The starting design is a helical minibinder of 90 residues that rests its second and third helices against a bacterial RNA polymerase alpha subunit C-terminal domain-containing protein. Every structure and outcome described here is a model's prediction, with no laboratory measurement behind it.

The target sequence, possibly a single domain of the protein, is: MNSAKEHILSGSSFKTVISPGIRKALVEFWGSEKIVEQPEILADLGPDSISRINRIGRKSLQQIALALDSFGYIDSSHLWLLKRNNGKN

The starting binder sequence is: SLREAAEIIIEMGRTADDAQLRAQFESLENLLGRLRRAVARGASARRIDSLEDSLESLLEMIPARYRRERDRVLDIIRSFRRERRRRRRR

Predicted complex (target, then binder):
Amino acid sequence: MNSAKEHILSGSSFKTVISPGIRKALVEFWGSEKIVEQPEILADLGPDSISRINRIGRKSLQQIALALDSFGYIDSSHLWLLKRNNGKN
Amino acid sequence: SLREAAEIIIEMGRTADDAQLRAQFESLENLLGRLRRAVARGASARRIDSLEDSLESLLEMIPARYRRERDRVLDIIRSFRRERRRRRRR
């Protein structure tokens, strides 16, 4: 897999791969399209922070993780989903 | 210091007047915590830069009425970044 320049691949991007419902929920919560235009923010936030968003249930979170993985923003969707909320410690 | 930035974010969350806004500030607190932990563990410069960039981007998304607090937190983060880069010399 070679995704070092995935933002220039055939127009595919994290923003276009996630479902419209997920995109709407993320953008409405943060008030900015940047949250889906810069997926590294979501990768860095972690699953606990994202799961607090209304309309982001377990299946939506799994789809987010798979998209982050497929574009190389995280090493493994499975391991990322297991991460705890470490920001408080 | 990054501890001071954390205290400001915690206070914004404590005084926020709705649940969604409190959740936004909790997310910011968690992300700053990841940065502080990454620094403490000696994570790579690339990892720390990514966390700093993400945190700055997210801070720019909070409501405009928090501009004073946002700008102070951003100043702290940017000062930390400059200090960290200066220490990496030779």

On the binder's second helix, Gln20, Ala23, Gln24 and Ser27 cover the target's aromatic pair, Phe29 and Trp30, while Glu26 forms a salt bridge with target Arg52. On the third helix, Leu58 and Met61 lie on a patch that includes target Trp30, Ile35, Ile41 and Leu45. Both helices converge on target Asp44, which meets binder Leu31, Arg34, Arg47, Ser50, Leu51 and Ser54. Each candidate below is made from, and compared with, the best design so far, called the incumbent.

The first candidate, Arg89Ala, is predicted to be neutral. This binder position lies in a loop near the C-terminus, where neither side chain makes lasting contact with the target. The starting design remains the incumbent.

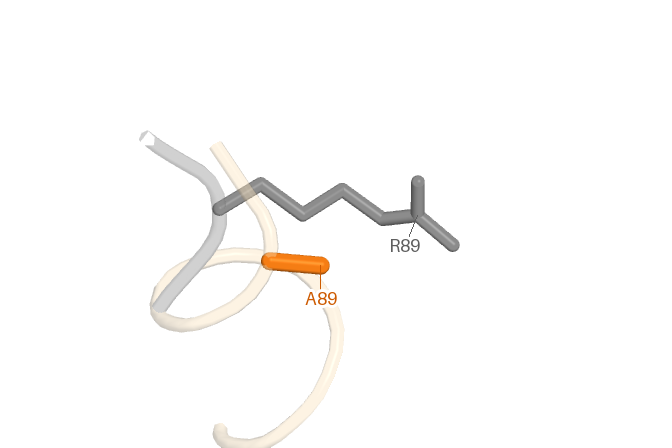
Arg89Ala has no target residue near enough to draw; close-ups show the old side chain in gray, the new one in orange and any target residues in blue. Throughout, dashed lines are the polar contacts of just the one model drawn; a bond that most other predictions lack is treated as absent in the text.

Ser27His + Asn30Leu + Ser54Ile scores far below the incumbent. Before the swaps, binder Ser27 rests on target Trp30, Asn30 grazes target Ser49, and Ser54 hydrogen-bonds to target Asp44. Isoleucine cannot make that bond, but the model finds no reliable placement for the candidate, and the loss cannot be assigned to one swap.

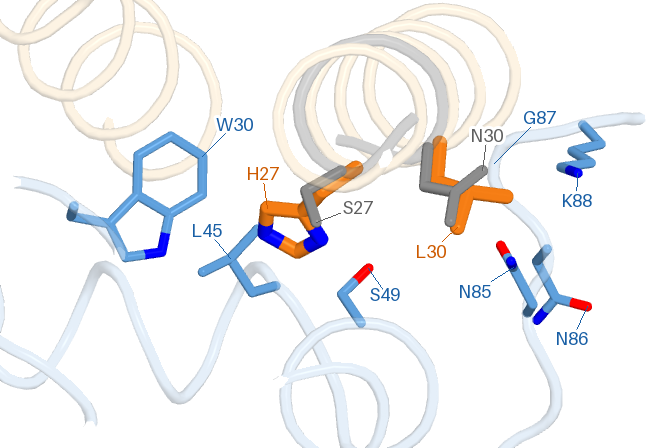
Ser27His + Asn30Leu, overlaid on the incumbent's pose, near target Trp30, Leu45 and Ser49.

Ala23Val + Glu29Met + Leu31Asp is a much poorer predicted binder, with no well-defined pose. In the incumbent, Ala23 touches target Phe29, Glu29 has no regular partner, and Leu31 lies against target Asp44. An aspartate at position 31 would bring like charges together, a plausible though unisolated cause.

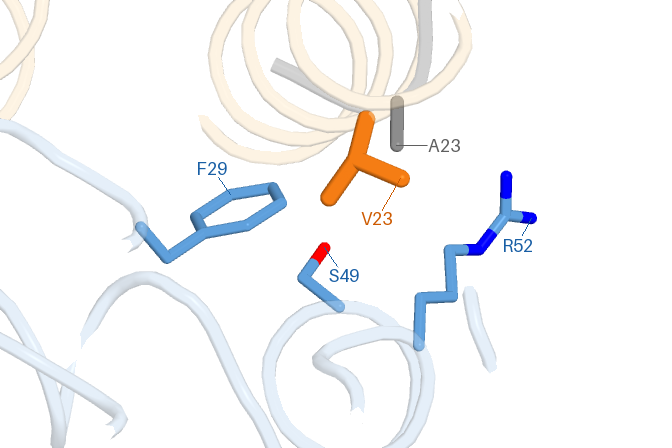
Ala23Val, overlaid on the incumbent's pose, with target Phe29, Ser49 and Arg52.

Gln20Asp + Glu29Trp + Met61Ser is expected to hurt badly. Binder Gln20 ordinarily hydrogen-bonds to the backbone of target Phe29, and Met61 spans target Trp30, Ser32, Lys34 and Ile35. The shorter, polar replacements may fail to reach these partners, although the modelled complex is too uncertain to show this.

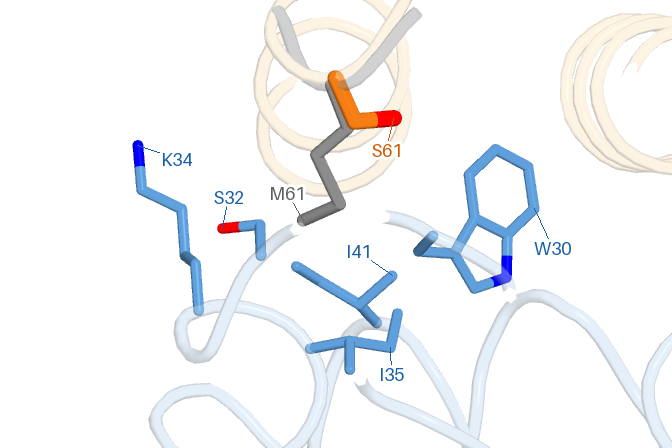
Met61Ser, overlaid on the incumbent's pose, with target Trp30, Ser32, Lys34 and Ile35.

Ser54Met alone is predicted to be strongly deleterious. The binder's serine fits against target Ile41 and Asp44 and hydrogen-bonds to the latter. Methionine is longer and has no hydroxyl, and with it the model cannot settle on a pose. Crowding, the missing bond or both may be responsible.

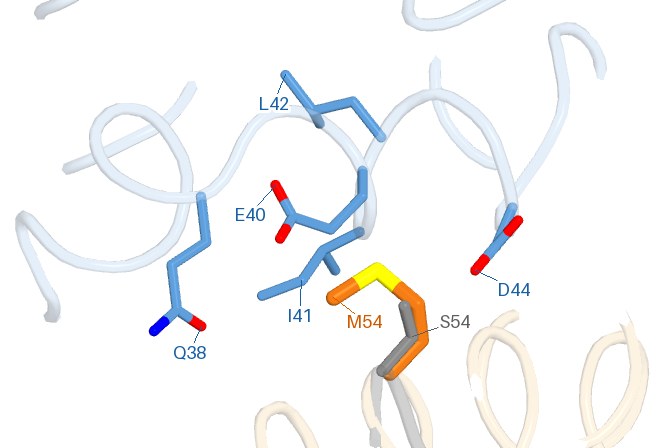
Ser54Met, overlaid on the incumbent's pose, beside target Glu40, Ile41 and Asp44.

Ser27Asp + Asn30Pro + Met61Leu scores below the incumbent. Binder Asp27 gains a salt bridge to target Arg52, and hydrogen bonds appear to the backbone of target Glu28 and Leu45. However, Leu61 no longer reaches target Lys34 or Ile35, and proline tends to disrupt a helix. These costs may outweigh the new polar contacts.

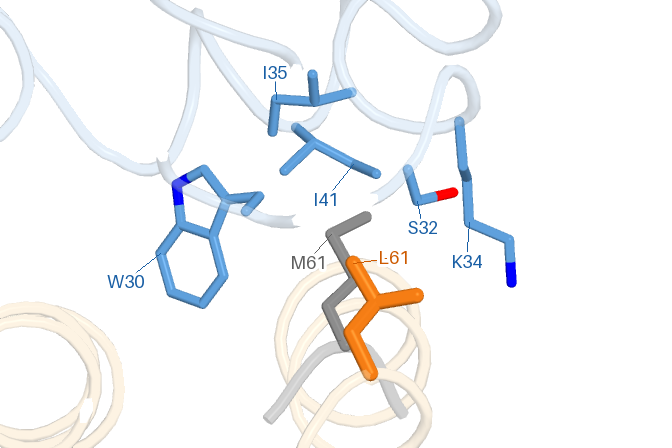
Met61Leu with target Trp30, Ser32, Lys34 and Ile35.

With Ala23Phe + Gly33Ser + Leu51Arg, the design is much less likely to bind, by the model. Binder Phe23 adds contact with target Arg52, and position 33 stays off the interface. Arg51 only brushes target Asp44, where leucine had packed, and binder Arg47 loses its salt bridge to that residue. The disturbance around the aspartate is a likely explanation.

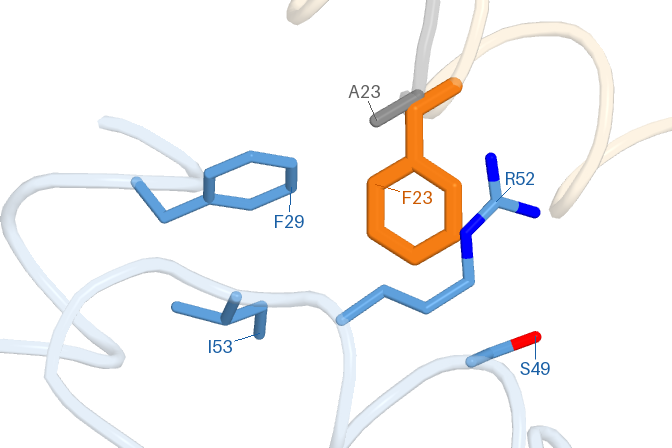
Ala23Phe with target Phe29, Ser49, Arg52 and Ile53.

Gly33Gln + Leu58Ala + Met61Ala gives a far poorer predicted binder, which the model cannot place with confidence. Binder Leu58 normally touches target Trp30, Ile41 and Leu45, with Met61 covering the adjoining surface. Cutting both to methyl groups presumably leaves much of this hydrophobic patch uncovered.

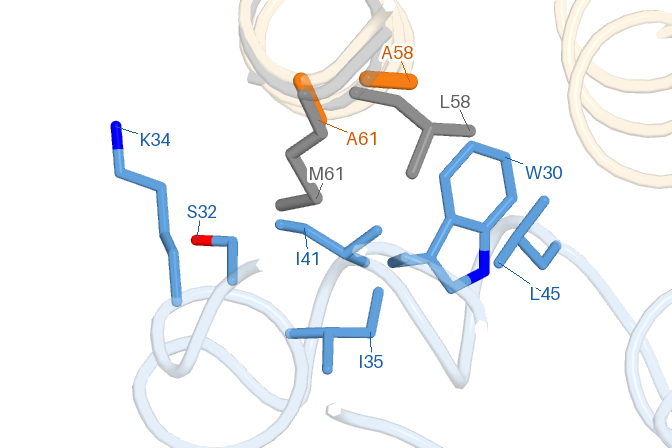
Leu58Ala + Met61Ala, overlaid on the incumbent's pose, with target Trp30, Ile35, Ile41 and Leu45.

Gln20Arg + Ser57Thr + Arg68Glu is predicted to be beneficial. The longer binder Arg20 keeps the contacts with target Phe29 and also hydrogen-bonds to the backbone of target Glu28. Thr57, with its extra methyl group, touches target Lys34 as well as Ile41, while position 68, on the fourth helix, has no steady target partner. The individual contributions are unresolved, and all three swaps pass into the new incumbent.

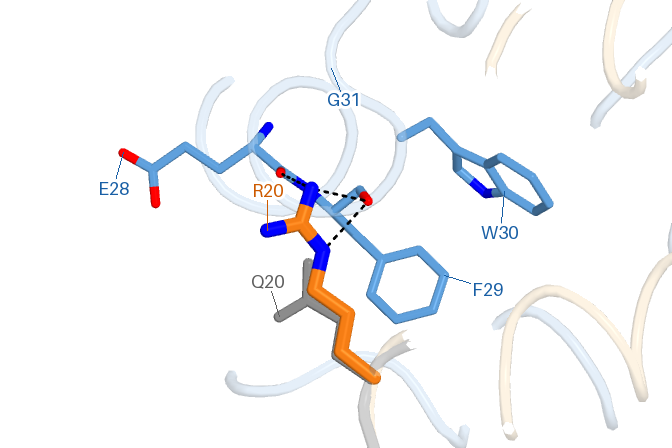
Gln20Arg with target Glu28, Phe29, Trp30 and Gly31.

Leu31Ala + Arg34Met + Ser54Thr scores far below this incumbent and yields no dependable pose. All three original binder residues meet target Asp44. Alanine offers less packing surface, methionine cannot replace arginine's hydrogen bond to the backbone, and threonine adds a branch. Keeping a hydroxyl at position 54 is not enough in this combination.

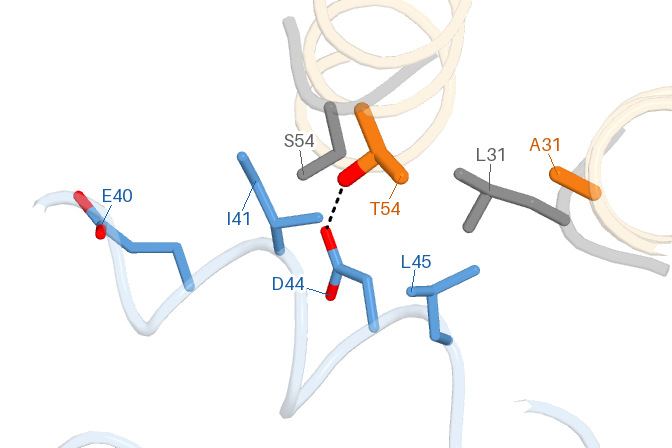
Leu31Ala + Ser54Thr with target Glu40, Ile41, Asp44 and Leu45.

Gln24Asp + Ser54Val + Thr57Asp is expected to hurt severely, and its placement is uncertain. Aspartate lacks the amide with which binder Gln24 can donate a hydrogen bond to the backbone of target Phe29, and valine lacks a hydroxyl for target Asp44. Asp57 would also put a charge beside the target's nonpolar Ile41. Any of these could contribute.

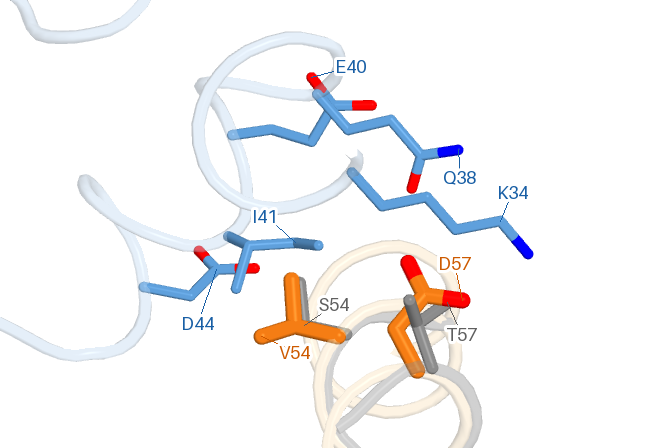
Ser54Val + Thr57Asp, overlaid on the incumbent's pose, with target Lys34, Glu40, Ile41 and Asp44.

Arg34Lys is a better predicted binder. On the binder's second helix, arginine hydrogen-bonds to the backbone of target Asp44 but lies near the like charge of target Lys83. Lysine bonds to the backbone of both Asp44 and Leu45 without that close approach, and binder Leu31 gains contact with target Leu45. Its more compact charged group seems to suit the site, and the swap is carried forward.

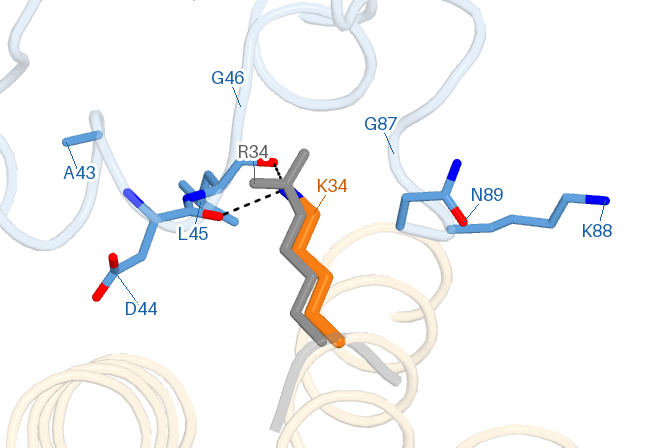
Arg34Lys with target Asp44, Leu45, Gly46 and Gly87.

Ser54Tyr makes the design far less likely to bind, by the model, and no trustworthy pose emerges. Tyrosine has a hydroxyl, but carries it beyond a large ring that probably cannot fit where serine meets target Ile41 and Asp44. Together with Ser54Met, this suggests that size matters here.

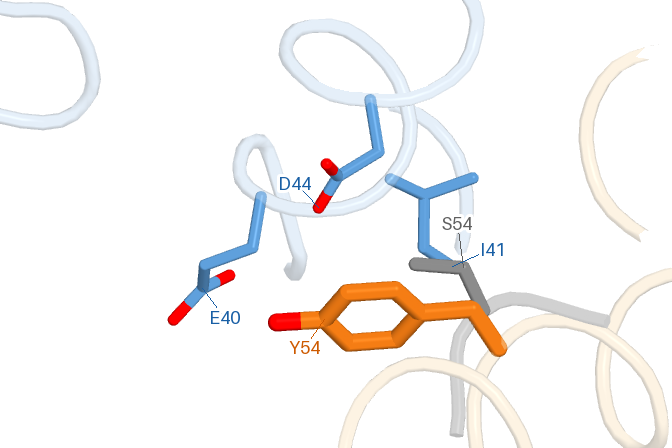
Ser54Tyr with target Glu40, Ile41 and Asp44.

Glu26Ala + Arg36Ile + Thr57Ser scores about level with the incumbent and is not adopted. The salt bridge to target Arg52 gives way to packing by binder Ala26 and Ala23, and position 36 remains out of contact. Ser57 keeps target Ile41 and hydrogen-bonds to target Gln38, while binder Leu31 loses target Leu45. These changes may be minor or may offset one another.

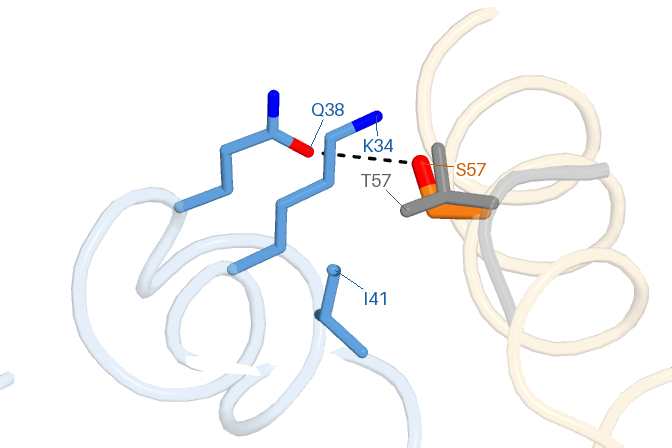
Thr57Ser with target Lys34, Gln38 and Ile41.

Arg47His + Leu51Phe + Ser54Ile is predicted to be highly deleterious. In the incumbent, these third-helix residues give target Asp44 a salt bridge, packing and a hydrogen bond, respectively. The candidate has no convincing pose, plausibly because histidine is mostly uncharged and the other replacements add nonpolar bulk around a carboxylate.

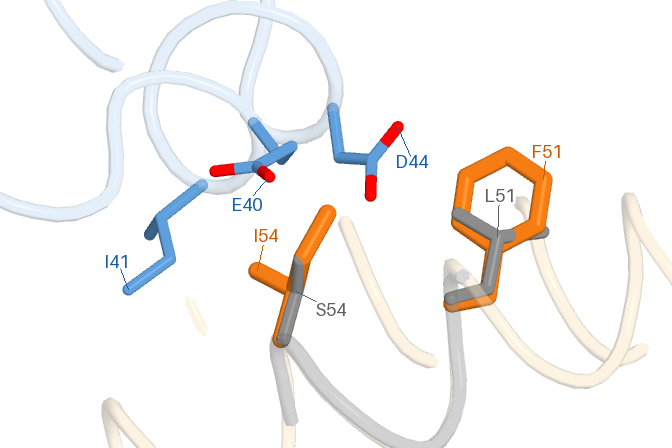
Leu51Phe + Ser54Ile, overlaid on the incumbent's pose, with target Glu40, Ile41 and Asp44.

Arg20Tyr + Ala23Asp + Lys34Arg is a far poorer predicted binder, again without a settled pose. Binder positions 20 and 23 both lie against target Phe29, where aspartate would be an awkward neighbor for the ring. Since earlier incumbents dock with Arg34, that reversal alone seems unlikely to explain so large a loss.

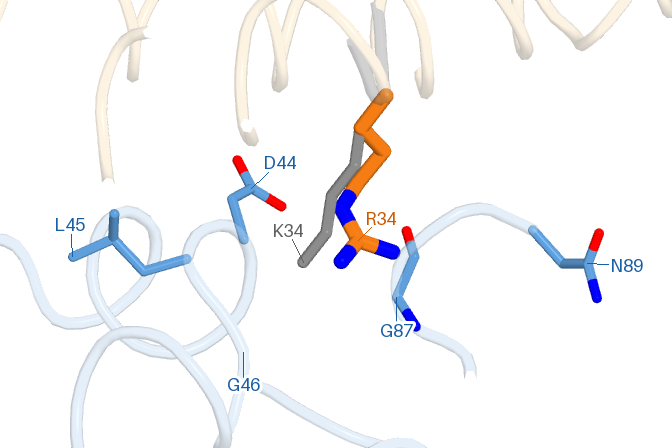
Lys34Arg, overlaid on the incumbent's pose, with target Asp44, Leu45 and Gly46.

Met61Asp scores far below the incumbent. The binder's new aspartate hydrogen-bonds to target Ser32 and forms a salt bridge with target Lys34, but gives up methionine's packing against target Trp30. Polar contacts, which must compete with water, apparently do not repay the lost hydrophobic cover.

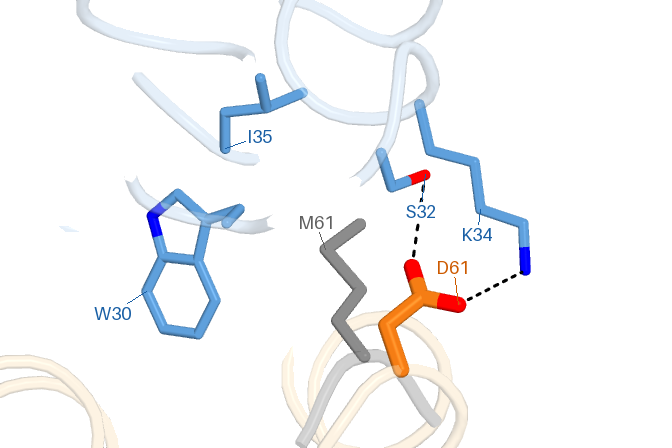
Met61Asp with target Trp30, Ser32, Lys34 and Ile35.

Gln24Tyr is expected to hurt greatly. The tyrosine still touches target Trp30 but loses both the packing and the backbone hydrogen bond at target Phe29, and binder Met61 loses contact with target Lys34. Even beside aromatic residues, a slender, well-placed amide appears more useful than another ring.

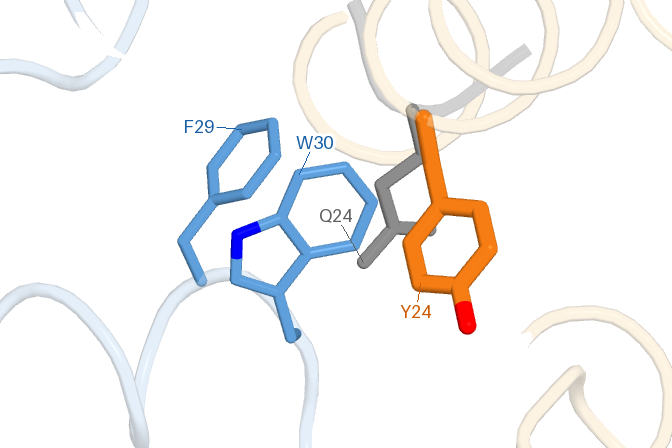
Gln24Tyr with target Phe29 and Trp30.

Lys34Ser + Arg37Tyr + Leu58Tyr is predicted to be strongly deleterious. Binder positions 34 and 37 lose their hydrogen bonds to the target backbone at Asp44, Leu45 and Gly87. Tyr58 gains a hydrogen bond to target Trp30 but leaves Ile41. Other contacts shift too, with binder Ala23, Ser27 and Ser50 releasing target Phe29, Trp30 and Asp44, respectively, which suggests that the binder sits differently.

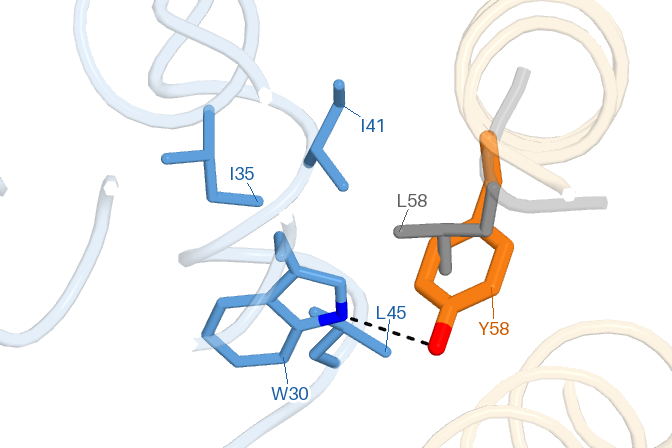
Leu58Tyr with target Trp30, Ile35, Ile41 and Leu45.

The best design overall carries Gln20Arg + Arg34Lys + Ser57Thr + Arg68Glu and is a far better predicted binder than the start. Its modelled interface is confident, and its sequence is: SLREAAEIIIEMGRTADDARLRAQFESLENLLGKLRRAVARGASARRIDSLEDSLETLLEMIPARYREERDRVLDIIRSFRRERRRRRRR

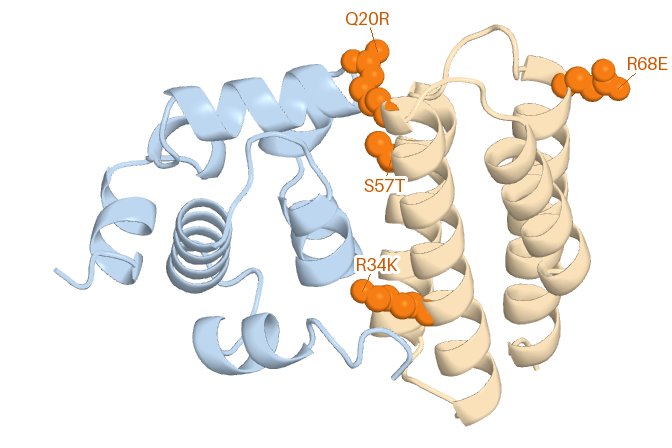
The final complex, with the target in pale blue, the binder in pale orange and the side chains that differ from the start as orange spheres.

The predictions favor a binder that closely surrounds target Asp44. Serine is preferred at binder position 54, where every candidate with a larger residue fares much worse, including the single swaps to methionine and tyrosine. Arg47, Ser50, Leu31 and Leu51 supply charge, hydrogen bonding and packing around the same aspartate, though none is tested alone. At binder position 34, lysine is favored over arginine for engaging the target backbone.

The predictions also favor long nonpolar side chains, Leu58 and Met61, over the patch around target Trp30, and glutamine at binder position 24 for the backbone of target Phe29. Arg20 and Thr57 belong to the best design, but their added contacts do not persist in its final model, and serine appears workable at 57. Binder positions 26, 36 and 89 seem tolerant of the swaps tried. The changes to avoid are bulk at 54, tyrosine at 24, an acid at 61 and, more tentatively, negative charge beside target Asp44 or proline within the second helix.